Student: The target is a bacterial thiamine-binding protein domain-containing protein: MSVIAELSIFPMDKGVSMSPYVARVVTVIKQSGLAYDFGPMGTTVEGDWDEVMQTVSACYKELEKDCDRIYLTLKVDSRKGRTNGLKGKTDSVAAKLEK

The starting nanobody, numbered sequentially along its chain, is: EVQLVESGGGLVQAGGSLRLSCAASGFTISKSTMYWYRQAPGKEREWVAAIFDSGDTLYADSVKGRFTISRDNSKNTVYLQMNSLKPEDTAVYYCNVLLFPRPPRFADYWGQGTQVTVSS

A model of the two together, with the target as the first chain:
């Protein structure tokens, strides 16, 4: 089963100083080795269920080090037989927008 | 194997300075976020500073302007320069990193810690 997950995670206790925490999460996702795409509404990652959920857990654990309140939302699209889903979805949207 | 070894702690009078080192092995520090934490007796462990893969830094409010985190990528070593030390800085200082040593699995790695004691 291929999983595409859209992850949004940030601290609730840091006020307007969000960008350092986003940078930490981005570093974790880069280290995970999964295909990913950083978007304006969150980050998408692709892998099998265990790979994706381990990456989500690592993002949470990274912020837990120094954040007292964390907000995490996760949307998951799981599909049998899908390959290269992130590239396919992104390419389709980009082609339509260029008209 | 991933290892973090802190050094440079000791006893210092208030207003003094110390430089802590964290020698890392088993991974490349420039590709991860490296942290310093501290834990005073009877207190919870608290975050002190971070240096990102980009080289950007972030500090806890209690140490801003007094502490500087840095790194030497050629020595795979992270530093914490602590100036204008106060008795409330007395703690065991730890170096920390989160890694994926065998993807998809991740783990937190901590050093053994180095004691900093600031006398009044």
């Amino acid at each position: 089963m291929s999983v595409i997950a859209e992850l949004s995670i940030f601290p609730m206790d840091k006020g307007v100083s969000m960008s350092p925490y986003v940078a930490r999460v981005v570093t974790v996702i880069k280290q995970s080795g999964l295909a990913y795409d950083f978007g304006p509404m969150g980050t998408t990652v692709e892998g099998d269920w265990d790979e994706v959920m381990q990456t989500v857990s690592a993002c949470y654990k990274e912020l837990e080090k120094d954040c007292d309140r964390i907000y995490l939302t996760l949307k998951v699209d799981s599909r049998k037989g899908r390959t290269n889903g992130l590239k396919g979805k992104t390419d389709s949207v980009a082609a339509k927008l260029e008209k | 194997e991933v290892q973090l070894v802190e050094s440079g702690g000791g006893l210092v009078q208030a207003g003094g300075s110390l430089r802590l080192s964290c020698a890392a092995s088993g991974f490349t520090i420039s590709k991860s976020t490296m942290y310093w934490y501290r834990q005073a007796p009877g207190k919870e462990r608290e975050w002190v500073a971070a240096i990102f893969d980009s080289g950007d830094t972030l500090y806890a409010d209690s140490v801003k302007g007094r502490f500087t985190i840095s790194r030497d990528n050629s020595k795979n070593t992270v530093y914490l320069q602590m100036n204008s030390l106060k008795p409330e800085d007395t703690a065991v200082y730890y170096c920390n990193v989160l890694l994926f040593p065998r993807p998809p699995r991740f783990a937190d790695y901590w050093g053994q810690g180095t004691q900093v004691t600031v006398s009044s």

Tutor: Every structure and binding outcome here is a prediction from a modeled interface, not a measurement.

Student: Can D53->N, in the binder's CDR2, be regarded as beneficial?

Tutor: No, it is predicted to be highly detrimental. D53 only grazes target T27, yet with its charge removed the nanobody has no reliable placement. So faint a contact doesn't explain the loss.

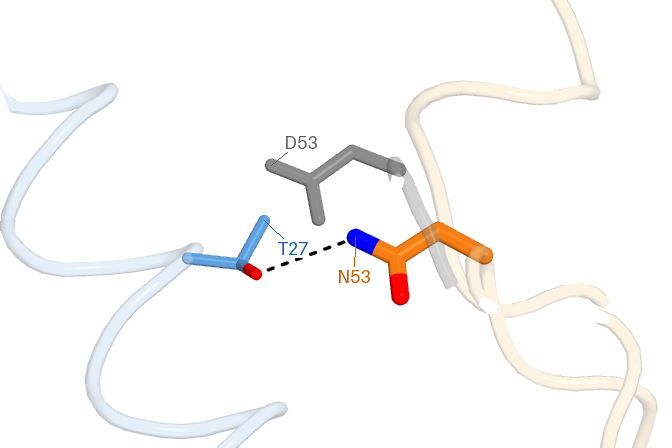
D53->N beside target T27, with the old side chain gray, the new one orange and target residues blue. Dashes in these pictures mark polar contacts in a single prediction; the text counts only contacts that most of the models share.

Student: Should P104->A, in CDR3, bind worse than the parent, our best design so far?

Tutor: Yes, far worse in the prediction. P104 rests against target E51 and Q54, and the alanine variant has no dependable binding mode. Proline's ring may both supply contact and hold the loop in shape.

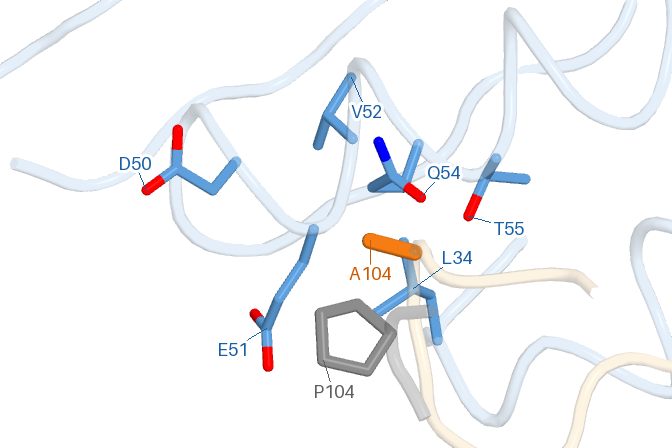
P104->A overlaid on the parent's pose, near target E51, Q54 and T55.

Student: Where does Y35->M, in CDR1, land relative to the parent?

Tutor: Below it in the modeling, with the pose left uncertain. Y35 hydrogen-bonds to target R24 and E62 and lies against both, as well as K65. Methionine has neither the flat ring nor the hydroxyl that seem to suit this charged patch.

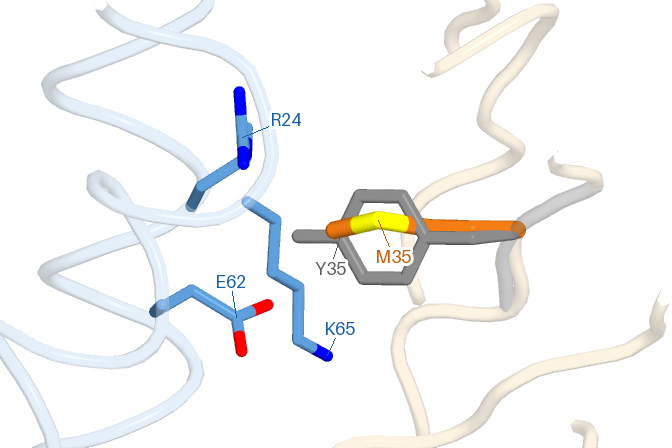
Y35->M overlaid on the parent's pose, with target R24, E62 and K65.

Student: Does F100->L, in CDR3, help engage the target?

Tutor: No, it is expected to hurt badly. F100 nestles among target V28, Q31, S32 and A58, bridging two helices. Leucine gives no trustworthy complex, perhaps because it is too small to fill that space.

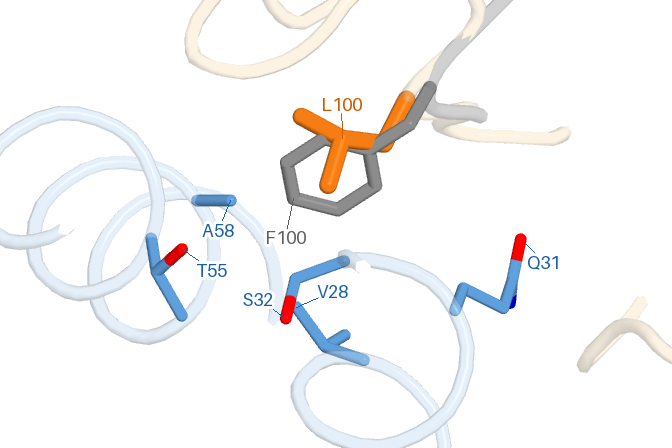
F100->L overlaid on the parent's pose, among target V28, Q31, S32 and A58.

Student: Should Y35->F together with L58->V in CDR2 weaken binding?

Tutor: Yes, greatly, by prediction, and no clear pose emerges. Phenylalanine lacks the hydroxyl that bonds to target R24 and E62, while valine shortens the side chain touching target P20. Either replacement could be responsible.

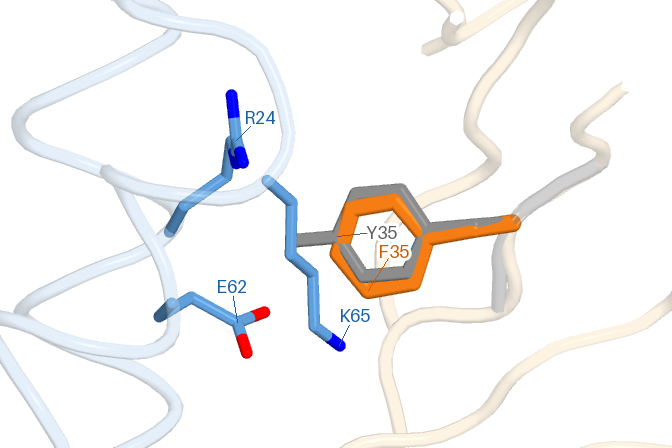
Y35->F overlaid on the parent's pose, with target R24, E62 and K65.

Student: Where does F106->L, in CDR3, land?

Tutor: Far below the parent, as computed. F106 lies along a target helix, over Q54, S57, A58 and K61. The leucine variant finds no convincing placement, suggesting that this stretch needs a broad, flat ring.

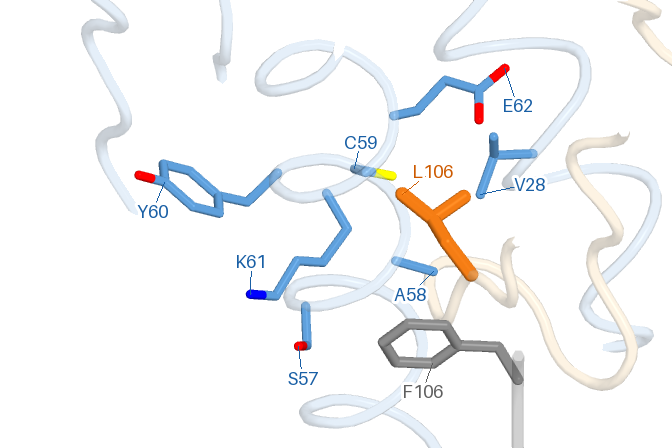
F106->L overlaid on the parent's pose, near target S57, A58 and K61.

Student: Are L99->V and P103->R, both in CDR3, beneficial together?

Tutor: Yes, they are predicted to be, and the pair becomes the parent. Position 99 just brushes target Q31 before and after. P103 hardly reaches target S32, whereas the long arginine hydrogen-bonds to its backbone. Elsewhere, binder Y37 gains contact with target D66, though binder E44 comes near the like-charged target D68. The new bond may help, but this round cannot separate the two replacements.

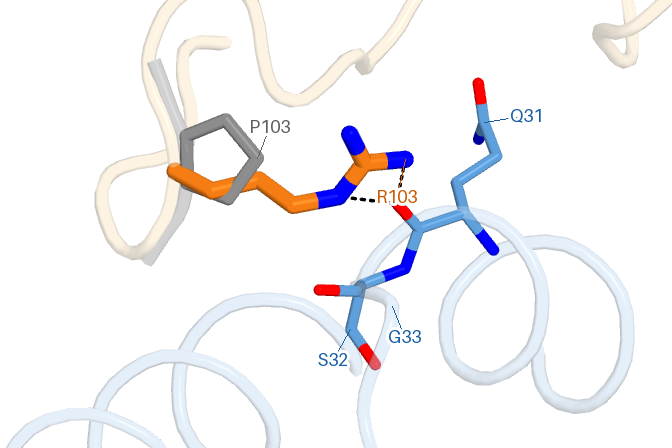
P103->R beside target Q31, S32 and G33.

Student: Should R103->P with F106->Y bind worse than this parent?

Tutor: Yes, much worse in the modeling, with no settled pose. Restoring proline removes the bond to target S32, and tyrosine adds a hydroxyl to the ring covering target Q54, S57, A58 and K61. Proline is compatible with the starting pose, which casts suspicion on tyrosine without isolating it.

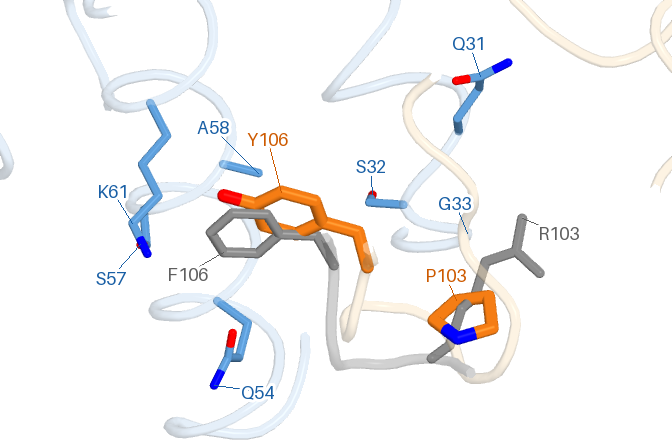
F106->Y and R103->P, with target Q31, S32, G33, Q54, S57, A58 and K61.

Student: Where does F100->S fall?

Tutor: Far below the parent in the prediction, without a credible complex. Small, polar serine can offer little of the ring's contact with target V28, Q31, S32 and A58. Alongside the leucine result, this points to a need for aromatic bulk.

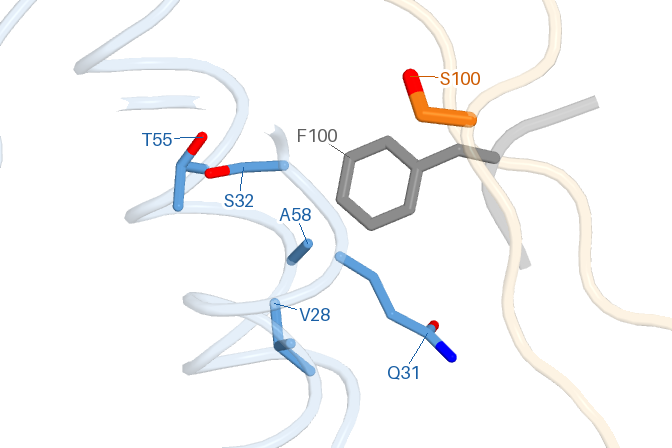
F100->S among target V28, Q31, S32 and A58.

Student: Can R103->N be counted as helpful?

Tutor: No, it is computed to be very harmful, leaving the pose in doubt. Asparagine may be too short to reach the target's S32 backbone as arginine does. That cannot be the whole story, since the starting design manages with proline.

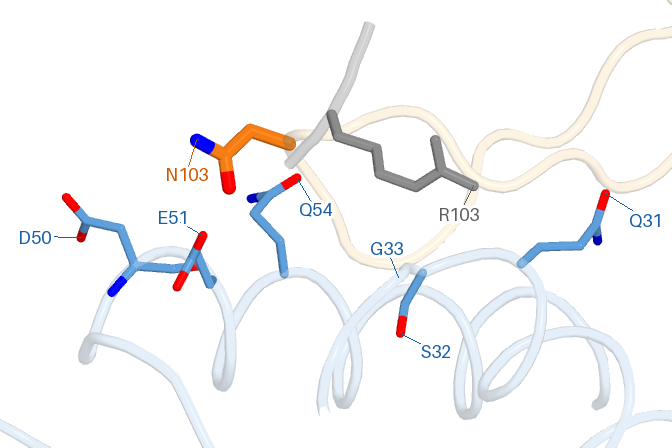
R103->N overlaid on the parent's pose, near target Q31, S32 and G33.

Student: Should F52->L, in CDR2, bind worse?

Tutor: No, it is predicted to bind better, and it is carried forward. In the parent, F52 touches target A23, while leucine sits against P20 and R24. Binder K31 gains a backbone hydrogen bond to target Q31, and binder T33 and Y35 gain contact with target R24 and K65, respectively. Binder Y37 and L98 lose contact with target D66 and E62, and the E44 to D68 pairing of like charges disappears. The smaller side chain probably lets the nanobody settle differently.

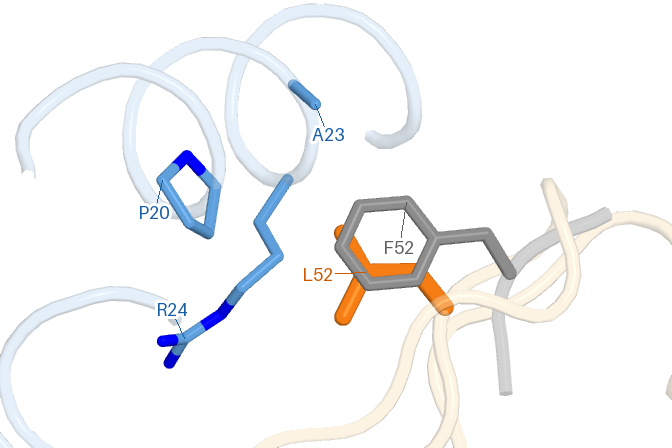
F52->L with target P20, A23 and R24.

Student: Where does Y35->W with N96->T, in CDR3, land?

Tutor: Far below the parent, as modeled, with no reliable placement. Tryptophan puts a larger ring where tyrosine bonds to target R24 and E62, and threonine may fall short of target K65, the hydrogen-bond partner of N96. The blame cannot be divided between them.

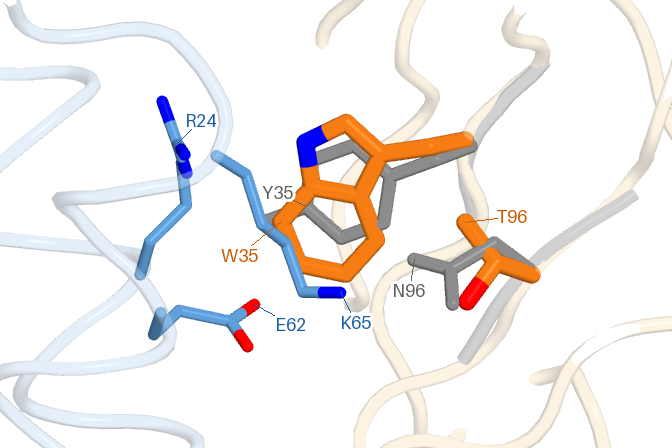
Y35->W overlaid on the parent's pose, with target R24, E62 and K65.

Student: Is P104->A beneficial in the present parent?

Tutor: No, it is again predicted to be strongly detrimental, with an unresolved pose. P104 now touches only target E51, so the size of the loss hints that loop shape matters more than contact.

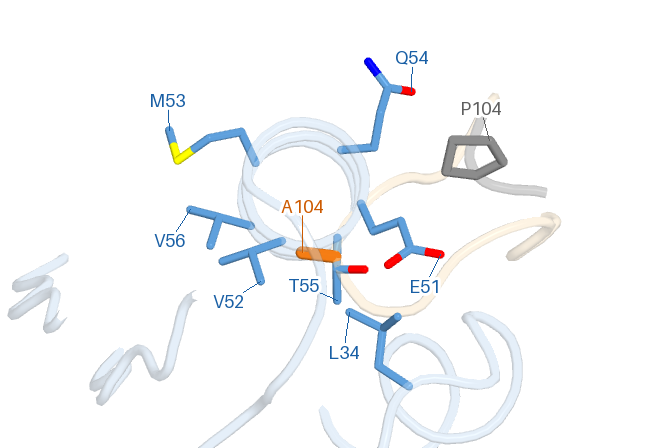
P104->A overlaid on the parent's pose, near target E51, Q54 and T55.

Student: Should D53->N bind worse than this parent?

Tutor: No, it is expected to bind about the same, so D53 stays. Aspartate now touches and hydrogen-bonds to target T27, and asparagine does both too. The charge appears dispensable here. Compared with the first round, this shows how much a replacement can depend on the surrounding design.

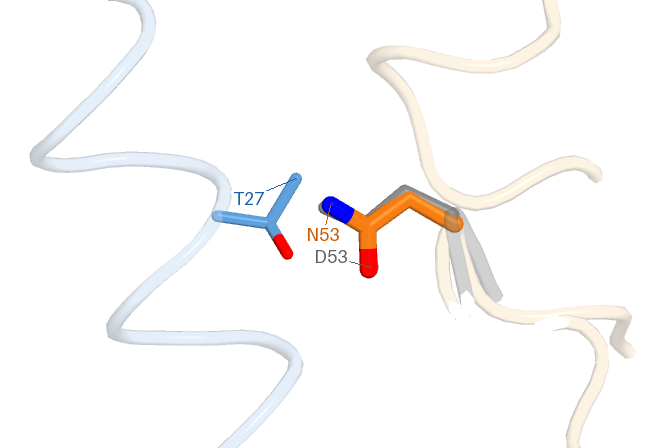
D53->N beside target T27.

Student: Where does D53->V land?

Tutor: Above the parent in the prediction, and it takes over. Valine gives up the hydrogen bond but still rests against target T27. Threonine has a methyl group, so a nonpolar neighbor may suit it, and valine costs less to shield from water than aspartate or asparagine.

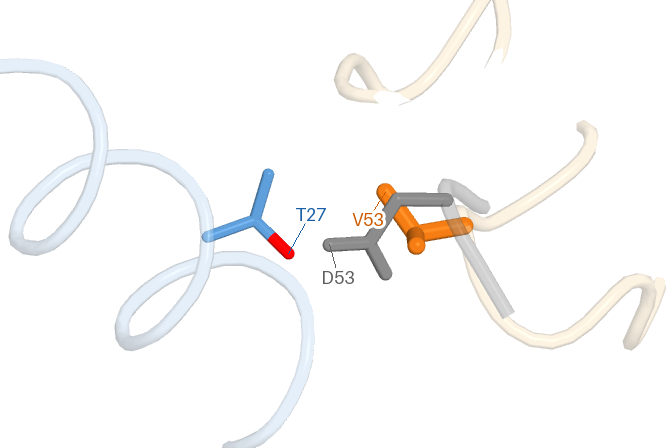
D53->V beside target T27.

Student: Does D56->T in CDR2, together with P104->A, improve engagement?

Tutor: No, the pair is predicted to be far worse and has no dependable pose. D56 makes no lasting target contact, while P104 touches target E51. Alanine alone does similar damage in earlier rounds, so it is the likely cause, and threonine's effect remains unknown.

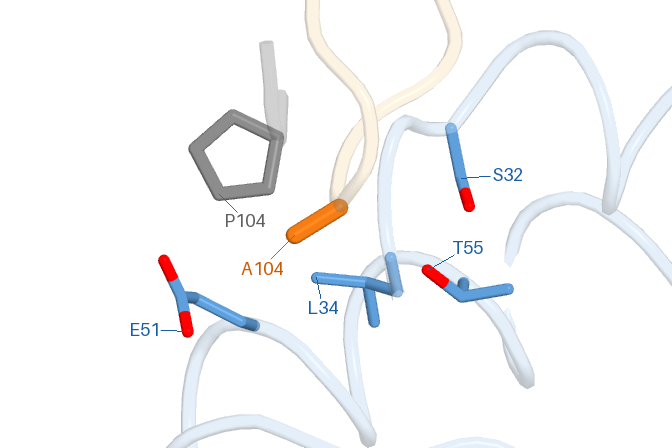
P104->A overlaid on the parent's pose, near target S32, L34, E51 and T55.

Student: Which design is best overall?

Tutor: The one carrying F52->L, D53->V, L99->V and P103->R. It is predicted to bind far better than the start, with a confidently modeled interface: EVQLVESGGGLVQAGGSLRLSCAASGFTISKSTMYWYRQAPGKEREWVAAILVSGDTLYADSVKGRFTISRDNSKNTVYLQMNSLKPEDTAVYYCNVLVFPRRPRFADYWGQGTQVTVSS

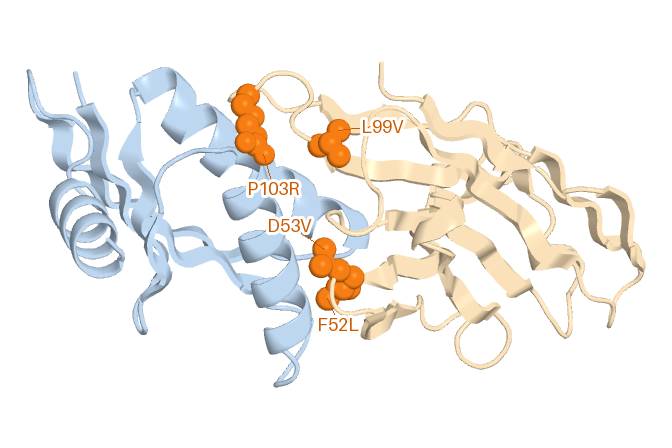
The whole final complex, with the target pale blue, the binder pale orange and side chains that differ from the start as orange spheres.

Student: What does this target want from a binder?

Tutor: The predictions favor phenylalanines at binder positions 100 and 106 to cover the target helices around V28 and A58, with proline between them at 104. They favor tyrosine at 35, bonding to target R24 and E62, and arginine at 103, which in the best design bonds to the backbone of target Q31 and touches S32 and G33. Target K65 is held by hydrogen bonds from binder Y37 and N96 and a salt bridge from D108, though none of these is changed alone.

In CDR2, modest nonpolar side chains are favored: leucine at 52 against target P20 and R24, and valine at 53 against T27. The predictions argue against shrinking either CDR3 phenylalanine, replacing Y35, or putting alanine at 104 or asparagine at 103.